The surface this nanobody covers on its target, a DUF1697 domain-containing protein, is formed mainly by two helical stretches and the loops that follow them. It mixes alanines, isoleucines and prolines with acidic residues and arginines.

Target sequence: MRFVAFLRNVNQGQRGQPTTDDIRGAFDDAGCRDIRTFQSNGTVLFDADDPASVVQVAEVAVAERSGHAREILWIPLGRLTEIAAIADADAPGLYEVTLHNNGIITADSGEIAEQARRRRCTVVASGDGWALVRNDVAQQGNATPLIEAATGARASSRGLPTVIRLIDRFAR

Starting nanobody: EVQLVESGGGLVQPGRSLTLSCAASGFDVSDEFMGWYRQAPGKQRELVAAIYDESIIYADSVKGRFTISRDNAKNSIYLQMNSLRPEDTALYYCAALLLKTIIAYWGQGTQVTVSS

A model of the two together, with the target as the first chain:
């Protein structure tokens, strides 16, 4: 089965950051197949039978290869494609797809809705380990701070246009 | 030129069914995000159903009642609407989001009115 990983806090090629080769090598060390990196923000496509197990190994391998530990969040590619279809077709630049540690976020919770409002965003949809967040202003990065504050879980987000480009290139 | 042409709207009684059709030209429906949206008076436009490749999603309010489908040979998508309710009354739009450009295209809309 094909998965997408978001490495948290990665800007590949910059000082103090994992390189593209560090990341690909780490997923290879973990036994992942058909590894592809996308852009320089720590987005990785891979095949695995047990993604949770191989991702834990890949986290260790990234730290060993690069000297920098990074948390890795993951989702099935098919699920990511479904999430992307939820957004308003006119305004993909307003949306972010957020991956986080296991759990379901209750978007209707008054506390989460109030935190989102203060951060000028809205949780539009959510499921186990993911959220779709709409910012009031395009190209904003409010989703990760919101989800981490609301849940205490580690999170990583990509703009929906990036997700759409990934789907265009790698999904059939 | 990209065009989307909806048809099949009308006035129906609650509990009845309608099928909406959307004929596309200028691109292949098999390659893009395709969907049905609706807008009731005084409300924001909302997603009803979307299809891409083998992935389909429905709004919670229509799950189990509505079915989206795609016919690649006719370059068309459809919305089968069963068990219609007055709250389904809206202007229904076909939309395409072209992945390579991330540009959305919309039809003119077809009116569905559900009333007794």
């Amino acid at each position: 089965m094909r998965f997408v990983a978001f490495l948290r806090n990665v800007n590949q090629g910059q000082r103090g950051q994992p390189t593209t080769d560090d990341i690909r090598g780490a997923f290879d060390d973990a036994g992942c197949r058909d590894i592809r990196t996308f852009q320089s923000n720590g987005t990785v496509l891979f095949d695995a039978d047990d993604p949770a197990s191989v991702v834990q190994v890949a986290e260790v391998a990234v730290a060993e290869r690069s000297g920098h530990a990074r948390e890795i969040l993951w989702i099935p590619l098919g699920r990511l494609t479904e999430i992307a279809a939820i957004a308003d077709a006119d305004a993909p630049g307003l949306y972010e797809v957020t991956l986080h540690n296991n759990g379901i976020i209750t978007a209707d919770s008054g506390e989460i809705a109030e935190q989102a409002r203060r951060r000028r965003c809205t949780v539009v949809a959510s499921g186990d380990g993911w959220a779709l967040v709409r910012n009031d202003v395009a190209q904003q990065g409010n989703a990760t701070p919101l989800i981490e504050a609301a849940t205490g879980a580690r999170a990583s987000s990509r703009g929906l246009p990036t997700v759409i480009r990934l789907i265009d290139r790698f999904a059939r | 030129e990209v065009q989307l042409v909806e048809s099949g709207g009308g006035l129906v009684q609650p509990g009845r069914s309608l099928t909406l059709s959307c004929a596309a030209s200028g691109f292949d429906v098999s390659d893009e995000f395709m969907g049905w949206y609706r807008q009731a008076p005084g409300k924001q436009r909302e997603l009803v159903a979307a299809i891409y490749d083998e992935s389909i999603i429905y709004a919670d309010s229509v799950k189990g009642r509505f079915t989206i489908s795609r016919d690649n040979a006719k370059n068309s998508i459809y919305l089968q609407m069963n068990s219609l309710r007055p709250e389904d009354t809206a202007l229904y739009y076909c939309a395409a989001l072209l992945l390579k450009t991330i540009i959305a295209y919309w039809g003119q809309g077809t009116q569905v009115t559900v009333s007794s």

All the structures and binding outcomes here come from computation, and none from measurement. Numbering runs sequentially along each chain, with no antibody scheme applied. Each mutant of the nanobody is compared with the parent, meaning the best design so far.

What does F33M/L99F do, given that F33 in CDR1 rests on target A84, A85 and I167, and L99 in CDR3 on target I164 and D168?

Result: The mutant comes out far behind in the prediction, with no reliable placement on the target. Both changes stay hydrophobic, which suggests a problem of shape at one or both sites.

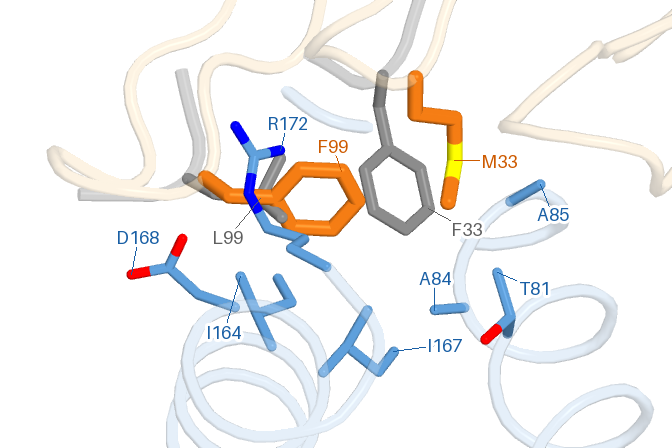
F33M/L99F near target A84, A85, I164, I167 and D168, with old side chains gray, new ones orange and target residues blue. In every panel, a dashed line is a polar contact in that particular model; the text follows the consensus of the predictions, so the two can differ.

In CDR2, S55 grazes target G78, T81 and E82, while I57 lies against target I86. How does S55N/I57Q fare?

Result: It falls far behind, and the model cannot settle on a binding mode. Polar amides may suit this helix face poorly, though neither is tested alone.

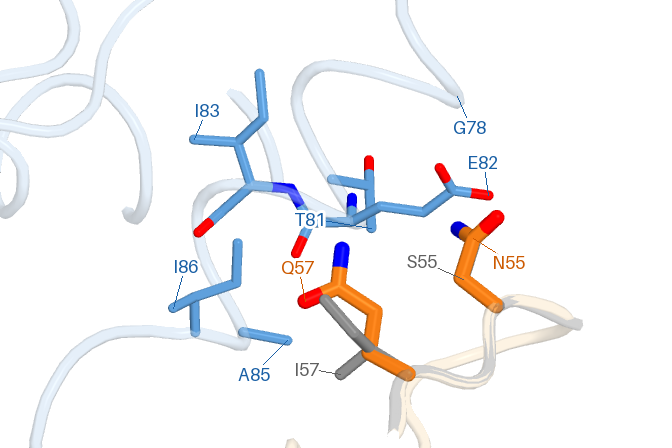
S55N/I57Q laid onto the parent's pose, beside target T81, E82 and I86.

CDR3's K100 forms a salt bridge with target D168, and its I102 nestles among target P92, P161, I164 and R165. What follows from K100L/I102Y?

Result: The prediction puts it far behind, without a dependable complex. Tyrosine may be too bulky for the isoleucine's niche, but the simultaneous loss of charge leaves the cause open.

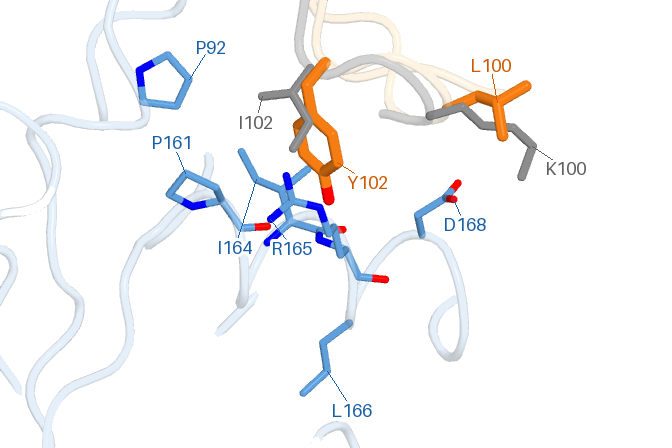
K100L/I102Y laid onto the parent's pose, with target P92, P161, I164, R165 and D168.

L97 in CDR3 only brushes target A89 and I164. What happens with L97Y?

Result: This mutant comes out far behind and cannot be placed with confidence. Light contact need not mean spare room, and the ring probably crowds its surroundings.

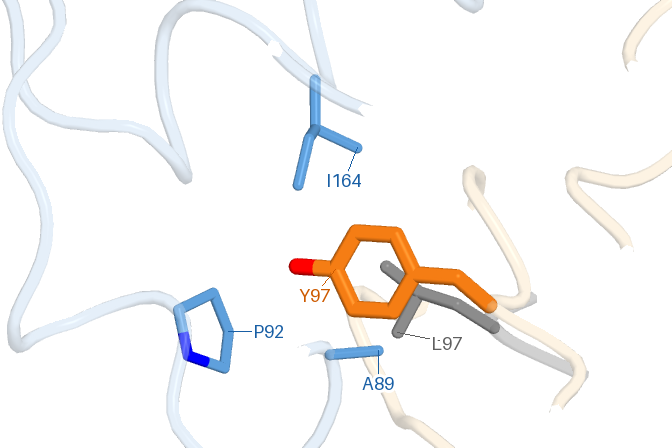
L97Y near target A89, P92 and I164.

Further along CDR3, A104 sits against target A89. Where does A104M rank?

Result: Far behind the parent in the prediction, with its docking uncertain. Alanine's methyl already reaches the target loop, so methionine likely pushes the surfaces apart.

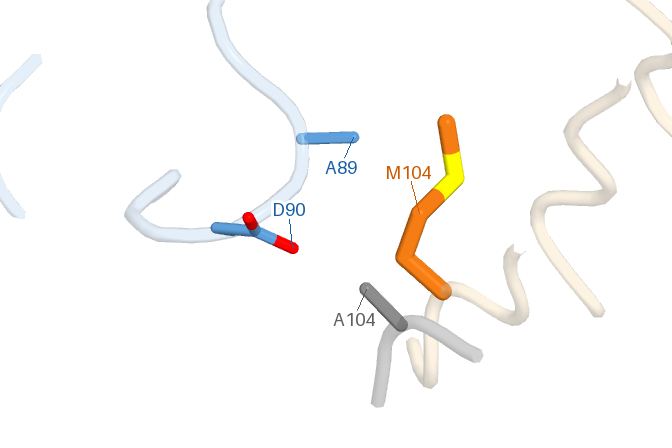
A104M beside target A89 and D90.

How does L97W do, replacing the CDR3 leucine that skims target A89 and I164?

Result: It also lands far behind, lacking a trustworthy pose. Two aromatics faring alike strengthen the inference that space here is limited.

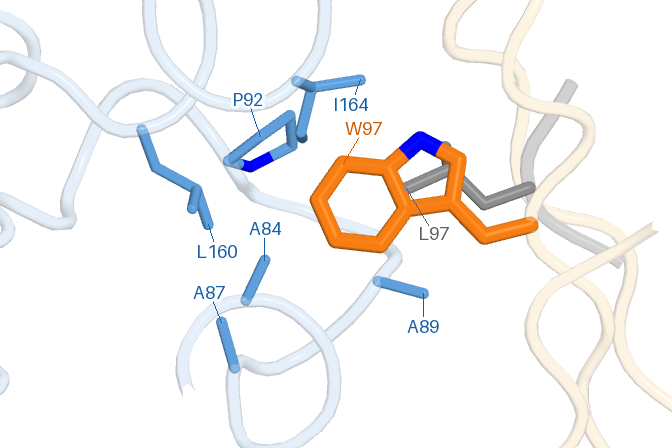
L97W among target A84, A87, A89, P92, L160 and I164.

What if K100S alone replaces the CDR3 lysine that pairs with target D168?

Result: The mutant is about level in the prediction, so the parent stays. Serine hardly reaches D168, while target R172 gains a backbone hydrogen bond with binder D31 and a salt bridge with binder E32. The lysine's bridge seems dispensable, perhaps because these contacts compensate.

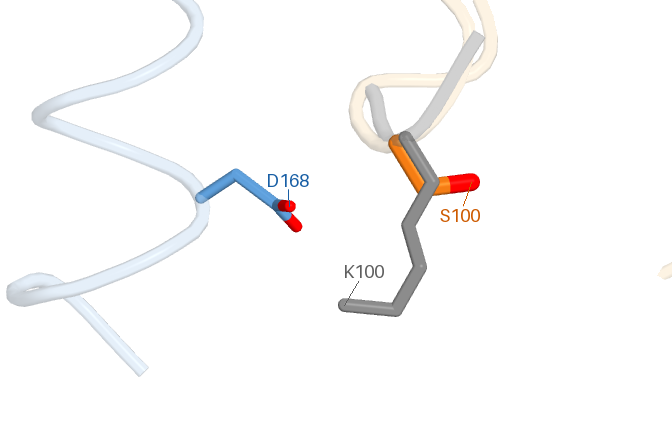
K100S beside target D168.

S55 in CDR2 makes only glancing contact with target G78, T81 and E82. What is the effect of S55V?

Result: It comes out far ahead in the prediction and becomes the parent. Valine packs against target T81 and E82. Binder Y37 adds a hydrogen bond to the backbone of target A89, and binder I57 now reaches target A85. A compact nonpolar group probably covers the threonine methyl and glutamate methylenes better than serine does, helping neighbouring contacts form.

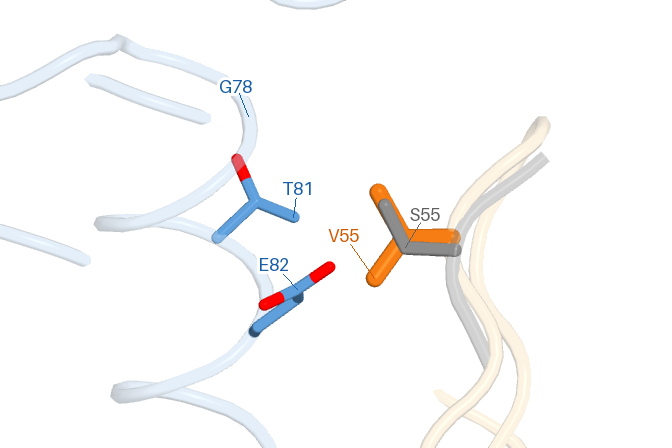
S55V with target G78, T81 and E82.

In this parent's CDR2, D53 just brushes target A171, and I57 covers target E82, A85 and I86. How does D53I/I57V compare?

Result: The pair comes out ahead, and both changes are carried forward. I53 leans on target R172, while V57 keeps E82 and A85 but gives up I86. Packing along arginine's hydrocarbon stem is a plausible benefit, although the credit cannot be divided.

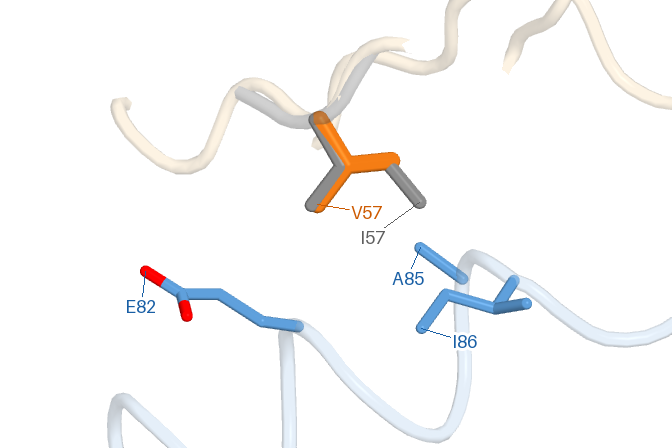
I57V against target E82, A85 and I86.

D31 in CDR1 now holds target R172 through a backbone hydrogen bond and a salt bridge, and Y52 in CDR2 lies on target T81 and I167. What does D31W/Y52Q bring?

Result: A prediction far behind the parent, with no convincing complex. Losing the charge pair, the aromatic packing or both could be responsible.

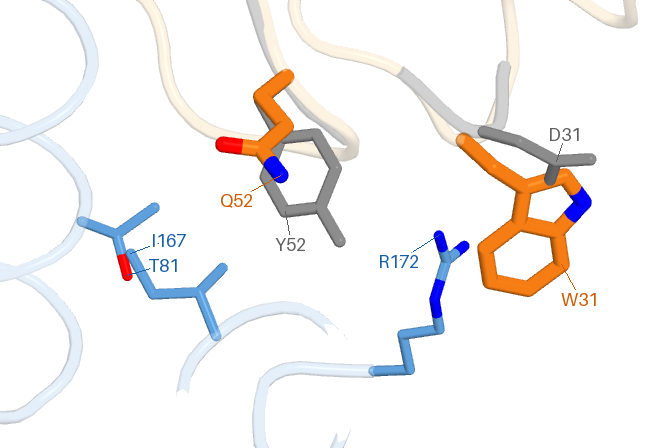
D31W/Y52Q laid onto the parent's pose, near target T81, I167 and R172.

Binder F33 touches target T81, A84 and I167, whereas T101 in CDR3 has no lasting target contact. How does F33I/T101I turn out?

Result: It comes out behind. I33 packs only against target A85, I101 finds no steady partner, and binder L99 loses target I167. Isoleucine probably cannot span both helical stretches as the ring does.

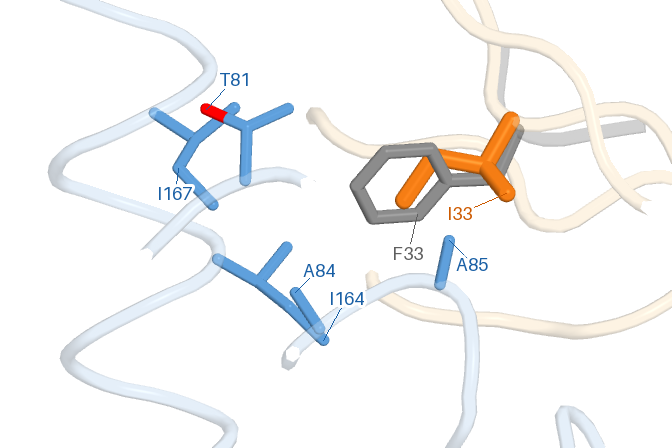
F33I near target T81, A84, A85, I164 and I167.

What about D31E/I102A, which lengthens the CDR1 acid paired with target R172 and shortens the CDR3 residue lodged among target P92, P161, I164 and R165?

Result: The mutant trails far behind in the prediction, and its position on the target is unresolved. Vacating a largely nonpolar niche seems a likelier cause than exchanging two acids.

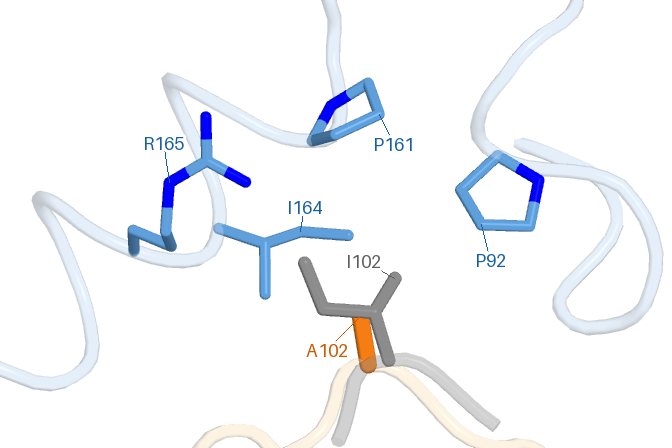
I102A among target P92, P161, I164 and R165.

Binder V55 contacts target T81 and E82, binder V57 contacts target E82 and A85, and binder K100 bridges to target D168. Where does V55L/V57H/K100N land?

Result: Behind the parent in the prediction. L55 keeps the same partners, H57 shifts to target I86, and N100 scarcely meets D168. Binder F33 trades target T81 for A85. Target R172 swaps its salt bridge from binder D31 to E32, and its packing from binder I53 to L99. The larger CDR2 residues may nudge the interface out of its fit.

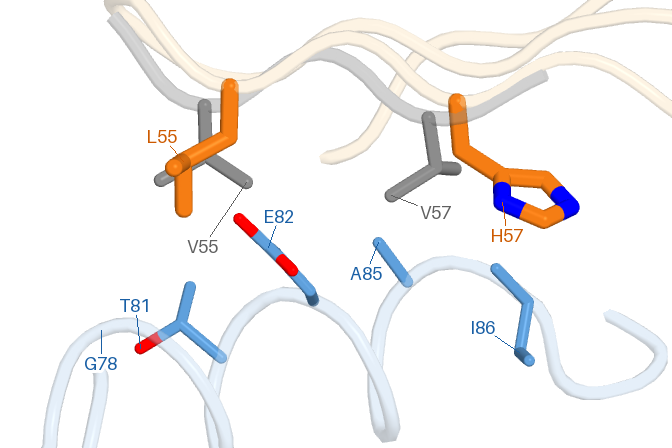
V55L/V57H along target G78, T81, E82, A85 and I86.

With binder F33 on target T81, A84 and I167, and binder I102 on target P92, P161, I164 and R165, how does F33Y/I102L fare?

Result: It comes out behind. Y33 moves to target A85 and A89, hydrogen bonding to the A85 backbone, and L102 retains only P161 and I164. Binder Y52 gains target A85, but binder D31 loses its salt bridge and binder L99 loses target I167. Even similar side chains can pack differently, and the new hydrogen bond apparently does not cover the losses.

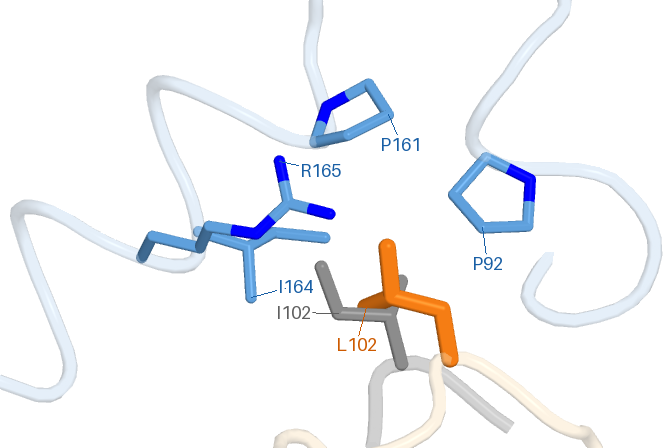
I102L with target P92, P161, I164 and R165.

Binder Y52 rests on target T81 and I167, binder K100 pairs with target D168, and I103 in CDR3 has no consistent target partner. What does Y52F/K100H/I103K do?

Result: The prediction puts it ahead, and all three changes enter the parent. F52 keeps both contacts, H100 only grazes D168, and K103 has no steady contact either. Binder E32 takes over from D31 in the salt bridge to target R172. These contacts do not clearly explain the gain.

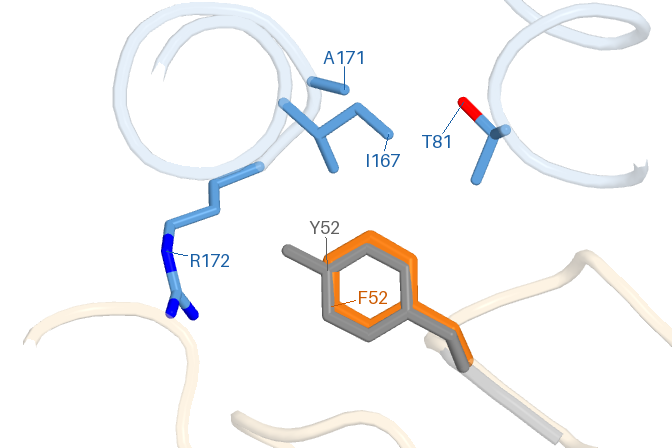
Y52F near target T81, I167, A171 and R172.

What comes of I53V/L99Y/I102L, where the old residues touch, respectively, target R172, target I164 and D168, and target P92, P161, I164 and R165?

Result: This mutant ends up far behind, with no secure placement. A ring at binder position 99 or altered branching at 102 may fit poorly, as earlier mutants suggest, and the shorter V53 could contribute.

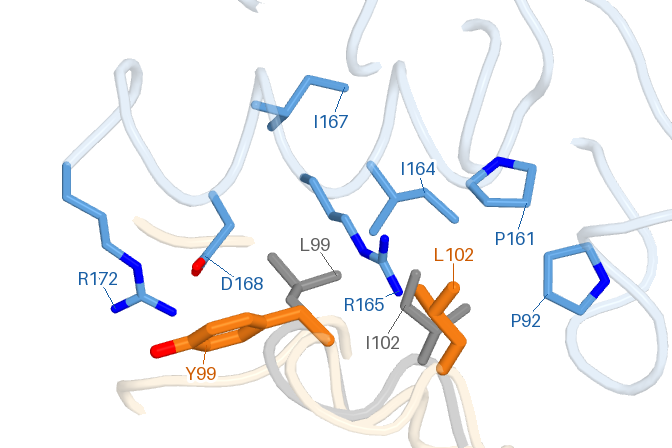
L99Y/I102L near target P92, P161, I164, R165 and D168.

Binder F33 now covers target T81, A84, A85 and I167. A50 in CDR2 lightly meets target A85, and binder A104 abuts target A89. How does F33I/A50M/A104S compare?

Result: It comes out far behind in the prediction. I33 merely brushes A85, against which M50 now packs. S104 stays on A89 and hydrogen bonds to its backbone and to target D90, and binder L97 gains packing with target I164. However, binder Y37 loses both hydrogen bonds to the target backbone, and binder V55 loses target T81. These losses, with that of the ring, seem to outweigh the additions.

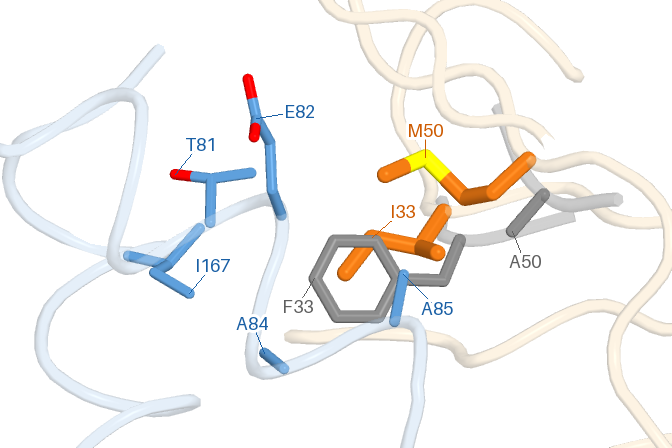
F33I/A50M beside target T81, E82, A84, A85 and I167.

D31 in CDR1 retains just its backbone hydrogen bond to target R172. What does D31E do alone?

Result: Mutant and parent come out about even, and the change is not kept. E31 holds the hydrogen bond and adds a salt bridge to R172, perhaps redundant because binder E32 already supplies one. This points to I102A as the likely liability in D31E/I102A, though that mutant has a different parent.

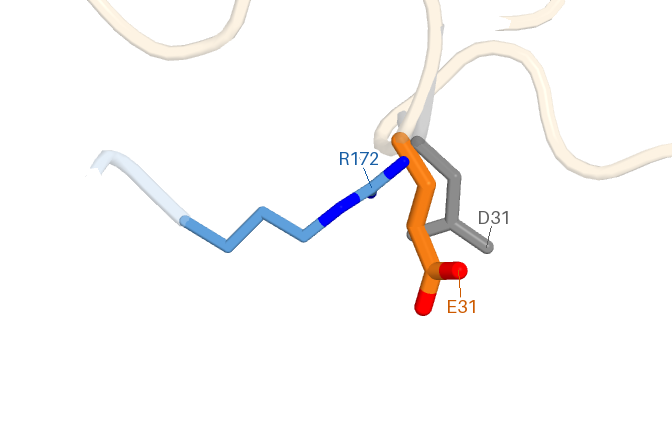
D31E beside target R172.

The best design overall carries Y52F/D53I/S55V/I57V/K100H/I103K. It comes out far ahead of the start in the prediction, with a confidently modelled interface.

Final sequence: EVQLVESGGGLVQPGRSLTLSCAASGFDVSDEFMGWYRQAPGKQRELVAAIFIEVIVYADSVKGRFTISRDNAKNSIYLQMNSLRPEDTALYYCAALLLHTIKAYWGQGTQVTVSS

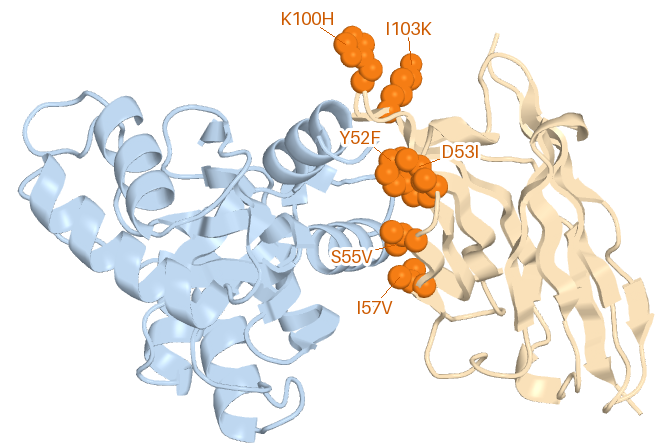
The whole final complex, with the target pale blue, the binder pale orange and side chains that differ from the start as orange spheres.

Against this target, the predictions favor closely fitted nonpolar side chains over the helices. The clearest case is valine at binder position 55, against target T81 and E82. Combined changes also support phenylalanine at binder 33 and 52, each spanning target T81 and I167, leucine at binder 99 on target I164, and isoleucine at binder 102 beside target P92 and P161. Binder I53 and V57 are favored as a pair.

Polar contacts hold the loops. Framework Y37, R45 and W106, never varied here, engage target A87 through D90, and an acid in CDR1 pairs with target R172. A second salt bridge there adds little in the prediction, and the one to target D168 appears optional.

The predictions argue most directly against large aromatics at binder 97 and methionine in place of the small A104. Less certainly, since those changes never come alone, they disfavor rings at binder 99, polar amides across CDR2, and replacing the binder's F33 or I102, even with a close chemical relative.